# Side-chain replacements in a minibinder for L-threonylcarbamoyladenylate synthase

Our target is L-threonylcarbamoyladenylate synthase from Thermoplasmata.

Target sequence: MKKNDFSAALRALRKAELIIYPTDTLYALGADIYNETAVRKIFDIKQRPYSIPLPVAVHCVKAIEPLAFMDDTAQRICQRYLPGSLTIILKKKPKVPDVVTSCMDTIAIRIPNDPLALKLLEQYGPLTVTSANLHQKTTQATIKDILKQLQTHIDICLDDGKRQNTSSTIINLSTKPPKIVRKGSITDKELLDVISHG

Starting binder: DDDVPEFDEAEDAVRALRRLIKKGQFKAALRVLEKNFKRVARKNPERAEEAEAMARPARRFLKRIDKYPNKKQIAEFPMALMERLRALMQ

A model of the two together, with the target as the first chain:
Amino acid sequence: MKKNDFSAALRALRKAELIIYPTDTLYALGADIYNETAVRKIFDIKQRPYSIPLPVAVHCVKAIEPLAFMDDTAQRICQRYLPGSLTIILKKKPKVPDVVTSCMDTIAIRIPNDPLALKLLEQYGPLTVTSANLHQKTTQATIKDILKQLQTHIDICLDDGKRQNTSSTIINLSTKPPKIVRKGSITDKELLDVISHG
Amino acid sequence: DDDVPEFDEAEDAVRALRRLIKKGQFKAALRVLEKNFKRVARKNPERAEEAEAMARPARRFLKRIDKYPNKKQIAEFPMALMERLRALMQ
Repeated sequence: MKKNDFSAALRALRKAELIIYPTDTLYALGADIYNETAVRKIFDIKQRPYSIPLPVAVHCVKAIEPLAFMDDTAQRICQRYLPGSLTIILKKKPKVPDVVTSCMDTIAIRIPNDPLALKLLEQYGPLTVTSANLHQKTTQATIKDILKQLQTHIDICLDDGKRQNTSSTIINLSTKPPKIVRKGSITDKELLDVISHG
Repeated sequence: DDDVPEFDEAEDAVRALRRLIKKGQFKAALRVLEKNFKRVARKNPERAEEAEAMARPARRFLKRIDKYPNKKQIAEFPMALMERLRALMQ
């Protein structure tokens, strides 16, 4: 009953344990962003440099407001492309822990277009949404292959089958002008059109 | 502090930072980084916002560095900031 193991996932997160949960692109490693011990486990398991910030998932656009400053451009981008395979970078609010953002002034936020992820995020709150793979290693499409690569134990894995192994588009909306940081399925032209014309 | 070196040229800063990082002197490297990002901000008004935005991570990580047990992962933080400083100084 992997799809219905929500209660176990919520309990694990409250205890600073990690989970694996699906998104519309990849499986993600989830930790409570407000639990520094859990977030440090993400870096350790992935062998990720502490200098590379972790993206954060929320369940809806309103849930961004406690984490980051939103202007009209960011609102238009969010309304058009979220939930979806877009990560936006915004100026963070002080409540966001430094360990999540690698001590930077910005936060990377996503609203995954996955019903299981959205329900989890709505019931628990913000989670890390970094891909479930070792740093700079090929992303695996299934829970089985992910756990084999990570060579670590993660008790709660919300298995929803094979993922596409795609990456989200990343745009930095904290700068003027905004900058596309990583190309994905949403093209530069599409994003620039929304920024310019609304 | 006042005895933390300042640099006018990117090559000199990178050389000093690389040496400190190689010796495992990560706290010293982060102090050099913070000071020189602030120097760039003072000397280059057009780059001041970007330079100050990088000085703060150096100081914040310095304050928390003892919470991280993995020295390889720690070393990569000042190295990443060193590359940002080099770009801003050029």

Every structure and outcome here comes from a computer prediction, with nothing measured at the bench.

## R56->M/A80->R

We begin with the binder's R56, which forms a salt bridge with target D105, and its A80, which grazes target S51. With both replaced, the variant is predicted to bind worse. R80 rests against S51, but M56 finds no lasting partner, and binder F77 loses target Y50. The missing salt bridge is a plausible cause, though we cannot separate the two replacements.

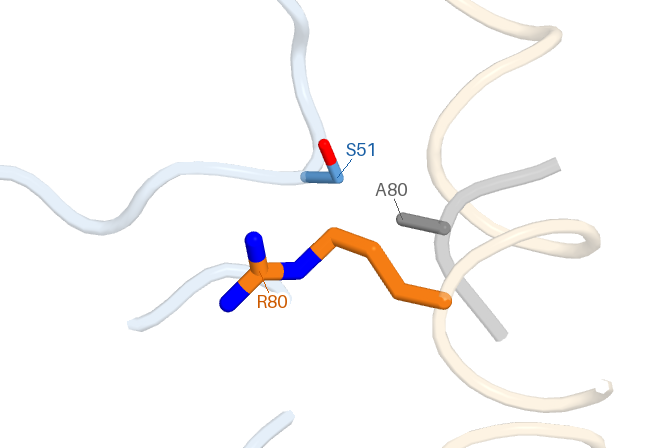
A80->R beside target S51, with the old side chain gray, the new one orange and target residues blue. Here and below, any dashes link polar atoms that lie close in one sampled model; the text counts only contacts that most of the models share.

## R19->K/P57->V

Binder R19, in helix 1, has no steady contact with the target, while P57, in helix 3, lies against target C103 and M104. This pair is expected to help, and the variant becomes the parent, our best design so far. K19 stays clear, and V57 keeps the same partners. Valine may fit this nonpolar patch better or steady the helix, but neither replacement is tested alone.

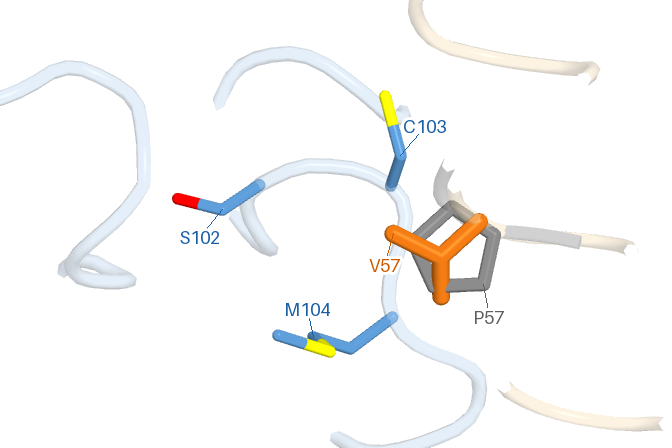
P57->V with target S102, C103 and M104.

## Y68->R/F77->Q

Now take two binder aromatics: Y68, in a loop, touches target R40, Y50 and V99, and F77, in helix 4, touches target Y50, S51 and S102. By the model, this variant is far less likely to bind. It cannot be placed reliably, so we have no new contacts to read. Losing both rings around Y50 probably removes important packing.

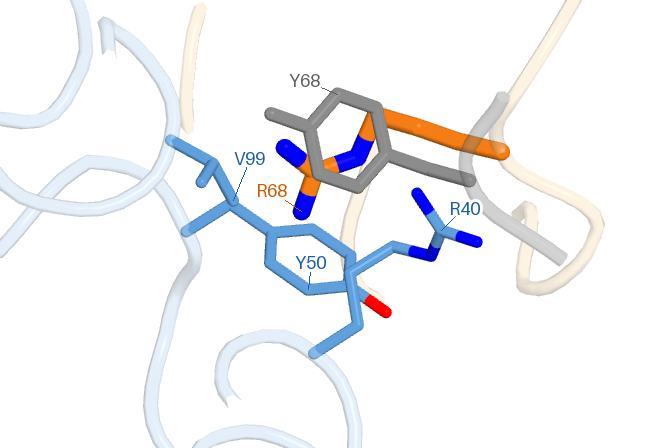
Y68->R laid onto the parent's pose, with target R40, Y50 and V99.

## P78->V

The binder's P78 sits in helix 4 without a steady target partner. Valine is predicted to bind better, and we carry it forward. V78 has no partner either, but binder N70 and Q73 gain hydrogen bonds to target Y50, while contacts with target D98 and P49 drop away. Removing a proline may let the helix settle more favorably.

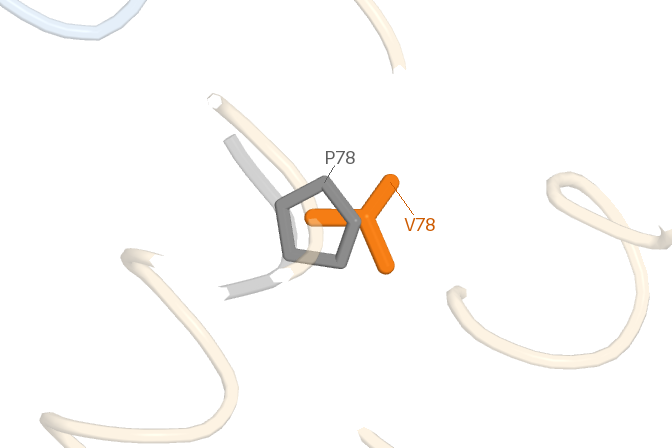
P78->V, with no target residue close enough to be drawn.

## Q73->R

Binder Q73 hydrogen-bonds to the backbone of target F43 and R48, and both touches and hydrogen-bonds to Y50. Arginine leaves predicted binding about the same, so the parent stays. R73 gives up those bonds and lies along target Q47 and Y50, where its long side chain may compensate through packing.

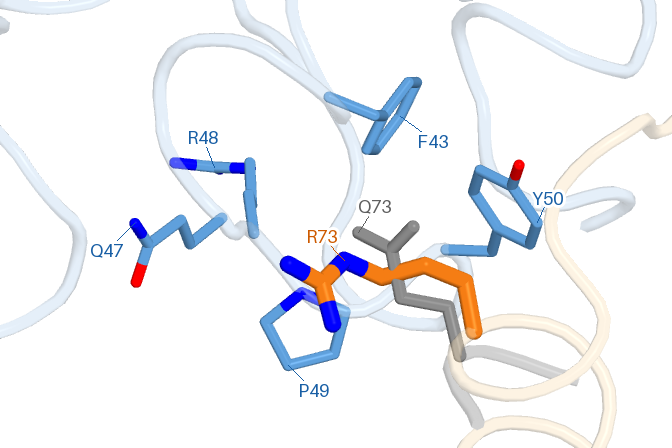
Q73->R with target F43, Q47, R48, P49 and Y50.

## Y68->F

In the parent, Y68 leans on the target's Y50 and V99. Removing its hydroxyl is expected to hurt. F68 keeps both partners and adds target R40, so the contacts do not explain the result. Perhaps the hydroxyl suits this partly polar setting.

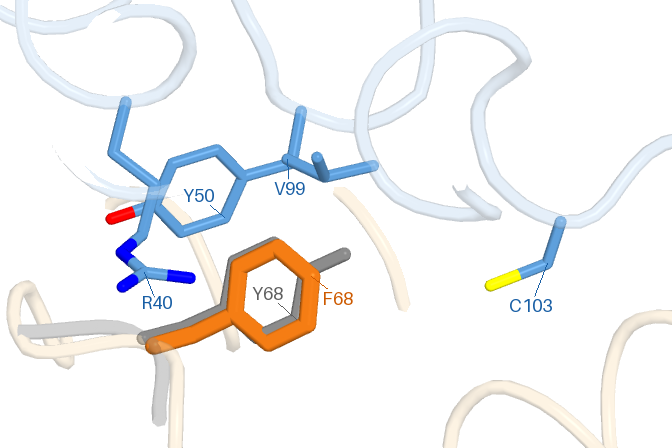
Y68->F with target R40, Y50, V99 and C103.

## A53->P/R60->K

Both binder positions lie in helix 3. A53 just brushes target D105, while R60 forms a salt bridge with D105, touches D98 and C103, and hydrogen-bonds to the C103 backbone. The model makes this variant less likely to bind. P53 still brushes D105, and K60 pairs with both aspartates, but it loses the backbone bond and approaches the target's positively charged K92. Either effect could matter, as could a proline disturbing the helix.

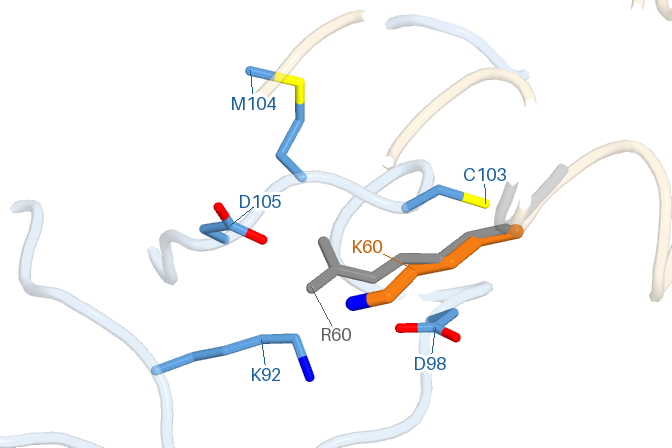
R60->K with target K92, D98, C103, M104 and D105.

## I74->A

The binder's I74, in helix 4, rests on target Y50. With alanine, the design is predicted to bind worse. A74 hardly reaches the ring, which suggests that this position needs enough nonpolar bulk to cover it.

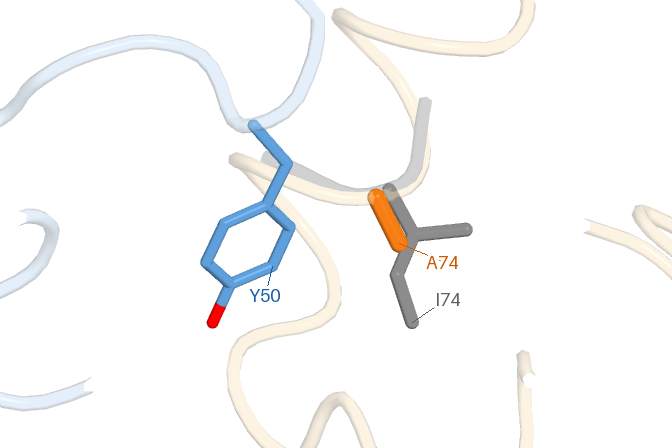
I74->A beside target Y50.

## A80->N

Back to binder A80 and its light touch on target S51. Asparagine makes little difference to the prediction, and we keep the parent. N80 holds no steady contact. Elsewhere, binder Q73 loses two hydrogen bonds and I74 loses target Y50, while N70 settles against that ring, perhaps offsetting the losses.

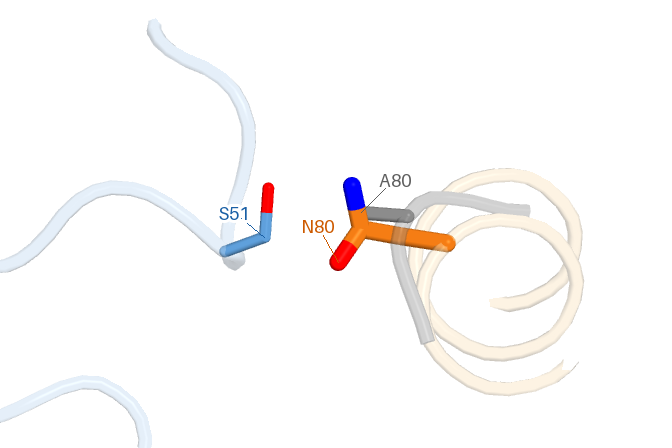
A80->N beside target S51.

## Y68->W

Here a larger ring takes the place of binder Y68, next to target Y50 and V99. This variant is less likely to bind, by the model. W68 keeps those partners and adds target R40, but binder N70 and I74 lose their contacts with Y50, and Q73 loses its bond to target F43. Since phenylalanine also falls short, the site seems to favor tyrosine's particular mix of size and polarity.

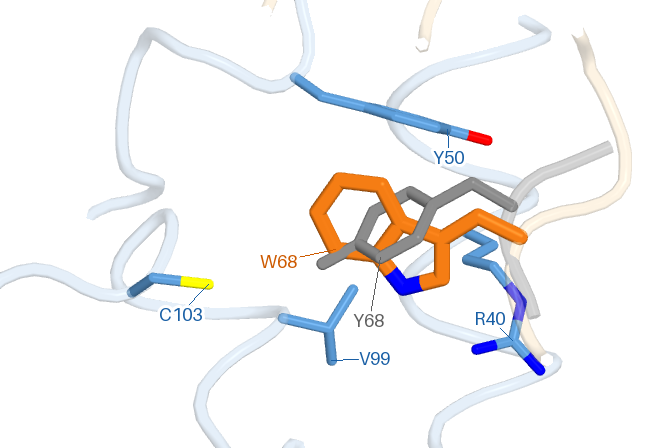
Y68->W with target R40, Y50, V99 and C103.

## I74->L/F77->M

Binder I74 and F77 both touch target Y50, and F77 also reaches S51 and S102. Predicted binding is essentially unchanged, so the parent stands. L74 and M77 both keep Y50. M77 lets go of S102, but binder F61 picks up S102 and Y50, while Y68 loses target V99. Apparently another set of nonpolar side chains can fill this space about as well.

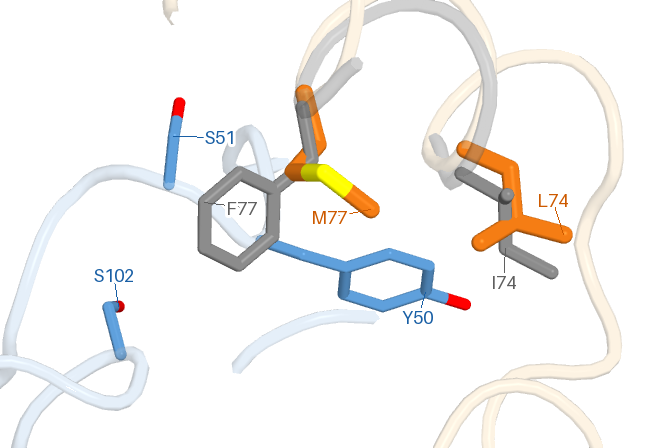
I74->L/F77->M with target Y50, S51 and S102.

## R64->Q

The binder's R64, in helix 3, forms a salt bridge with target E36. Glutamine is expected to help, and this variant becomes the parent. Q64 trades the bridge for a hydrogen bond to target D98. In the starting design, R64 also lies near the target's R40, so a neutral side chain may avoid repulsion while still finding a polar partner.

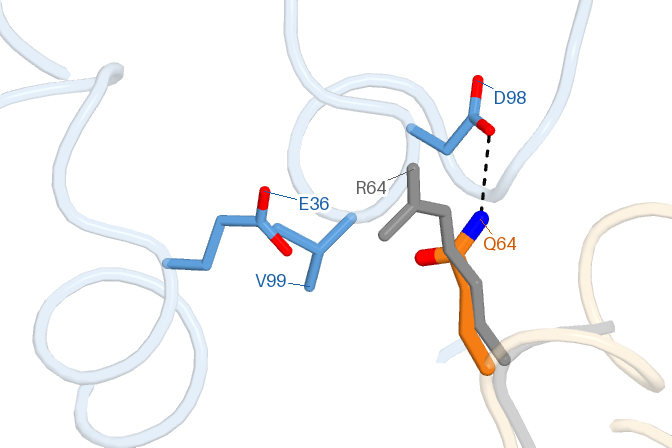
R64->Q with target E36, D98 and V99.

## Q73->V/I74->F

Binder Q73 bonds to the backbone of target F43 and R48, and both it and I74 lie against Y50. This variant is predicted to bind far worse, and the model finds no dependable placement for it. Arginine is tolerated at 73 without those bonds, so their loss alone is an unlikely explanation. Valine may be too short, phenylalanine may crowd Y50, or both.

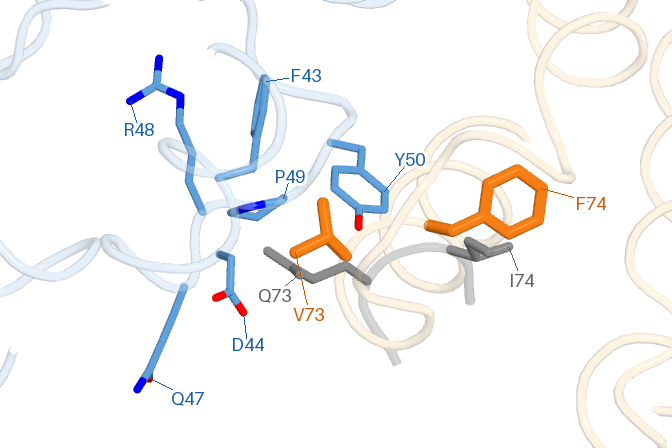
Q73->V/I74->F laid onto the parent's pose, with target F43, D44, Q47, R48, P49 and Y50.

## A80->Q

Binder A80 only skims target S51. With glutamine, the design is about as likely to bind, by the model, and we retain alanine. Q80 makes fuller contact with S51, while binder Q73 loses its bond to target F43. Extra contact at this edge seems to bring little.

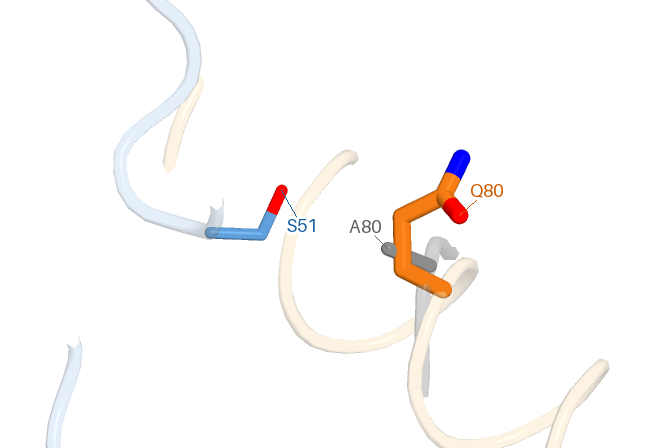
A80->Q beside target S51.

## E76->K/F77->W

The binder's E76 lightly touches target P49, and F77 covers target Y50, S51 and S102. Together, these replacements are expected to hurt. K76 has no lasting partner. W77 extends to target C103, but binder F61 loses C103 and Q73 loses its bond to target F43, despite gains by binder K67 and N70. The larger ring may displace its neighbors, though the charge reversal could also contribute.

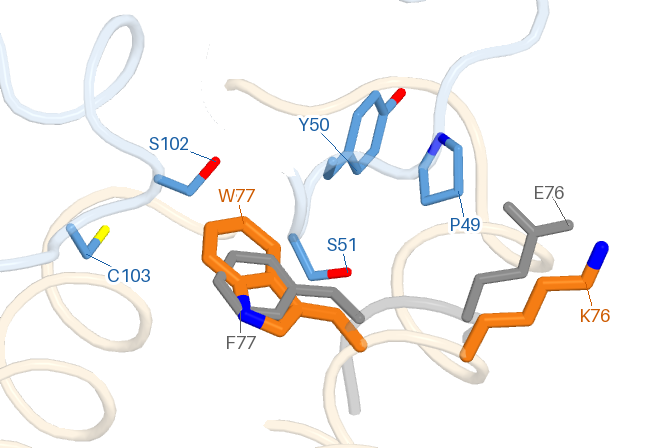
E76->K/F77->W with target P49, Y50, S51, S102 and C103.

## V57->E

Binder V57 sits against the target's C103 and M104. Glutamate makes the design far less likely to bind, by the model, and leaves its position on the target uncertain. Proline and valine both offer nonpolar surface here. Glutamate would probably bury a charge, with the target's negative D105 nearby.

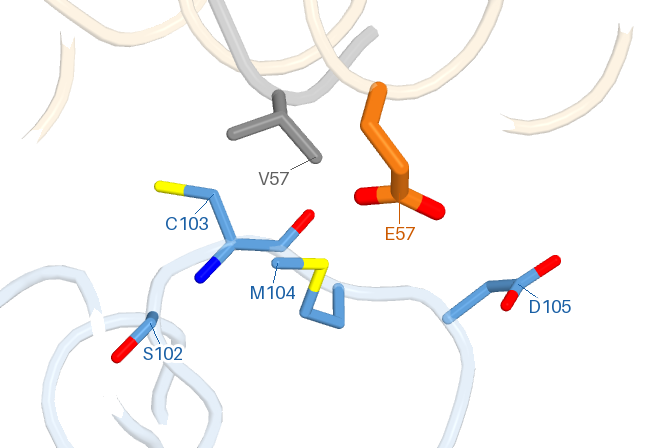
V57->E with target S102, C103, M104 and D105.

## R60->H/F77->E

Binder R60 engages target D98, C103 and D105, while F77 lies on target Y50, S51 and S102. The variant is predicted to bind far worse, with no trustworthy arrangement of the complex. Histidine is shorter and mostly neutral, so it probably cannot keep the D105 salt bridge, and glutamate puts a charge where nonpolar packing was. We cannot say which costs more.

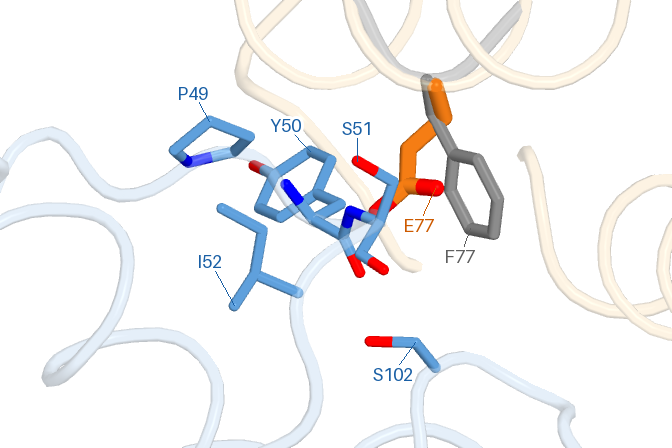
F77->E laid onto the parent's pose, with target P49, Y50, S51, I52 and S102.

## A80->H

Histidine now replaces binder A80, at the fringe of target S51. The prediction is about level with the parent's, so alanine stays. H80 lies against S51, and binder K67 gains contact with target R40. Like asparagine and glutamine, histidine seems easily accommodated at this peripheral position.

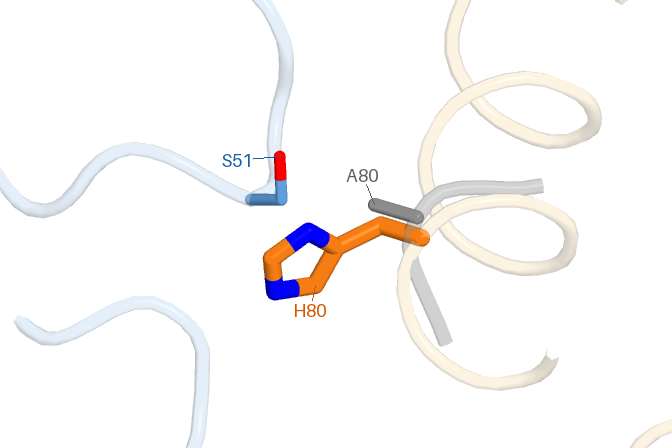
A80->H beside target S51.

## What the predictions favor

The best design carries R19->K/P57->V/R64->Q/P78->V. It is predicted to bind far better than the starting binder, and its interface is modelled with confidence.

Final binder: DDDVPEFDEAEDAVRALRKLIKKGQFKAALRVLEKNFKRVARKNPERAEEAEAMARVARRFLKQIDKYPNKKQIAEFVMALMERLRALMQ

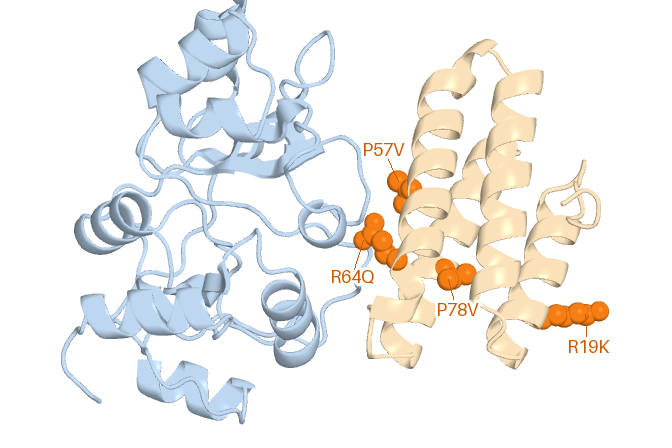
The final complex, with the target pale blue, the binder pale orange and the side chains that differ from the start as orange spheres.

The predictions favor a close-fitting cover around target Y50. On the binder, that means tyrosine at 68 and nonpolar side chains at 74 and 77, either isoleucine with phenylalanine or leucine with methionine. Binder N70 adds a hydrogen bond, and position 73 accepts a long polar side chain, glutamine or arginine.

Along the target's D98 to D105 stretch, they favor a compact nonpolar residue at binder 57, against C103 and M104, with binder M54 and F61 adding packing. Neutral glutamine at 64 bonds to D98. Arginines at 56 and 60 pair with D105 and look worth keeping, although each is only replaced alongside another residue. Behind the interface, valine is preferred to proline at binder 78, while 80 tolerates several polar residues without gain.

On the binder, the predictions argue against glutamate at 57, alanine at 74, and phenylalanine or tryptophan at 68. With less certainty, because the replacements come in pairs, they also discourage polar or charged residues at 77 and bulkier rings at 74 or 77.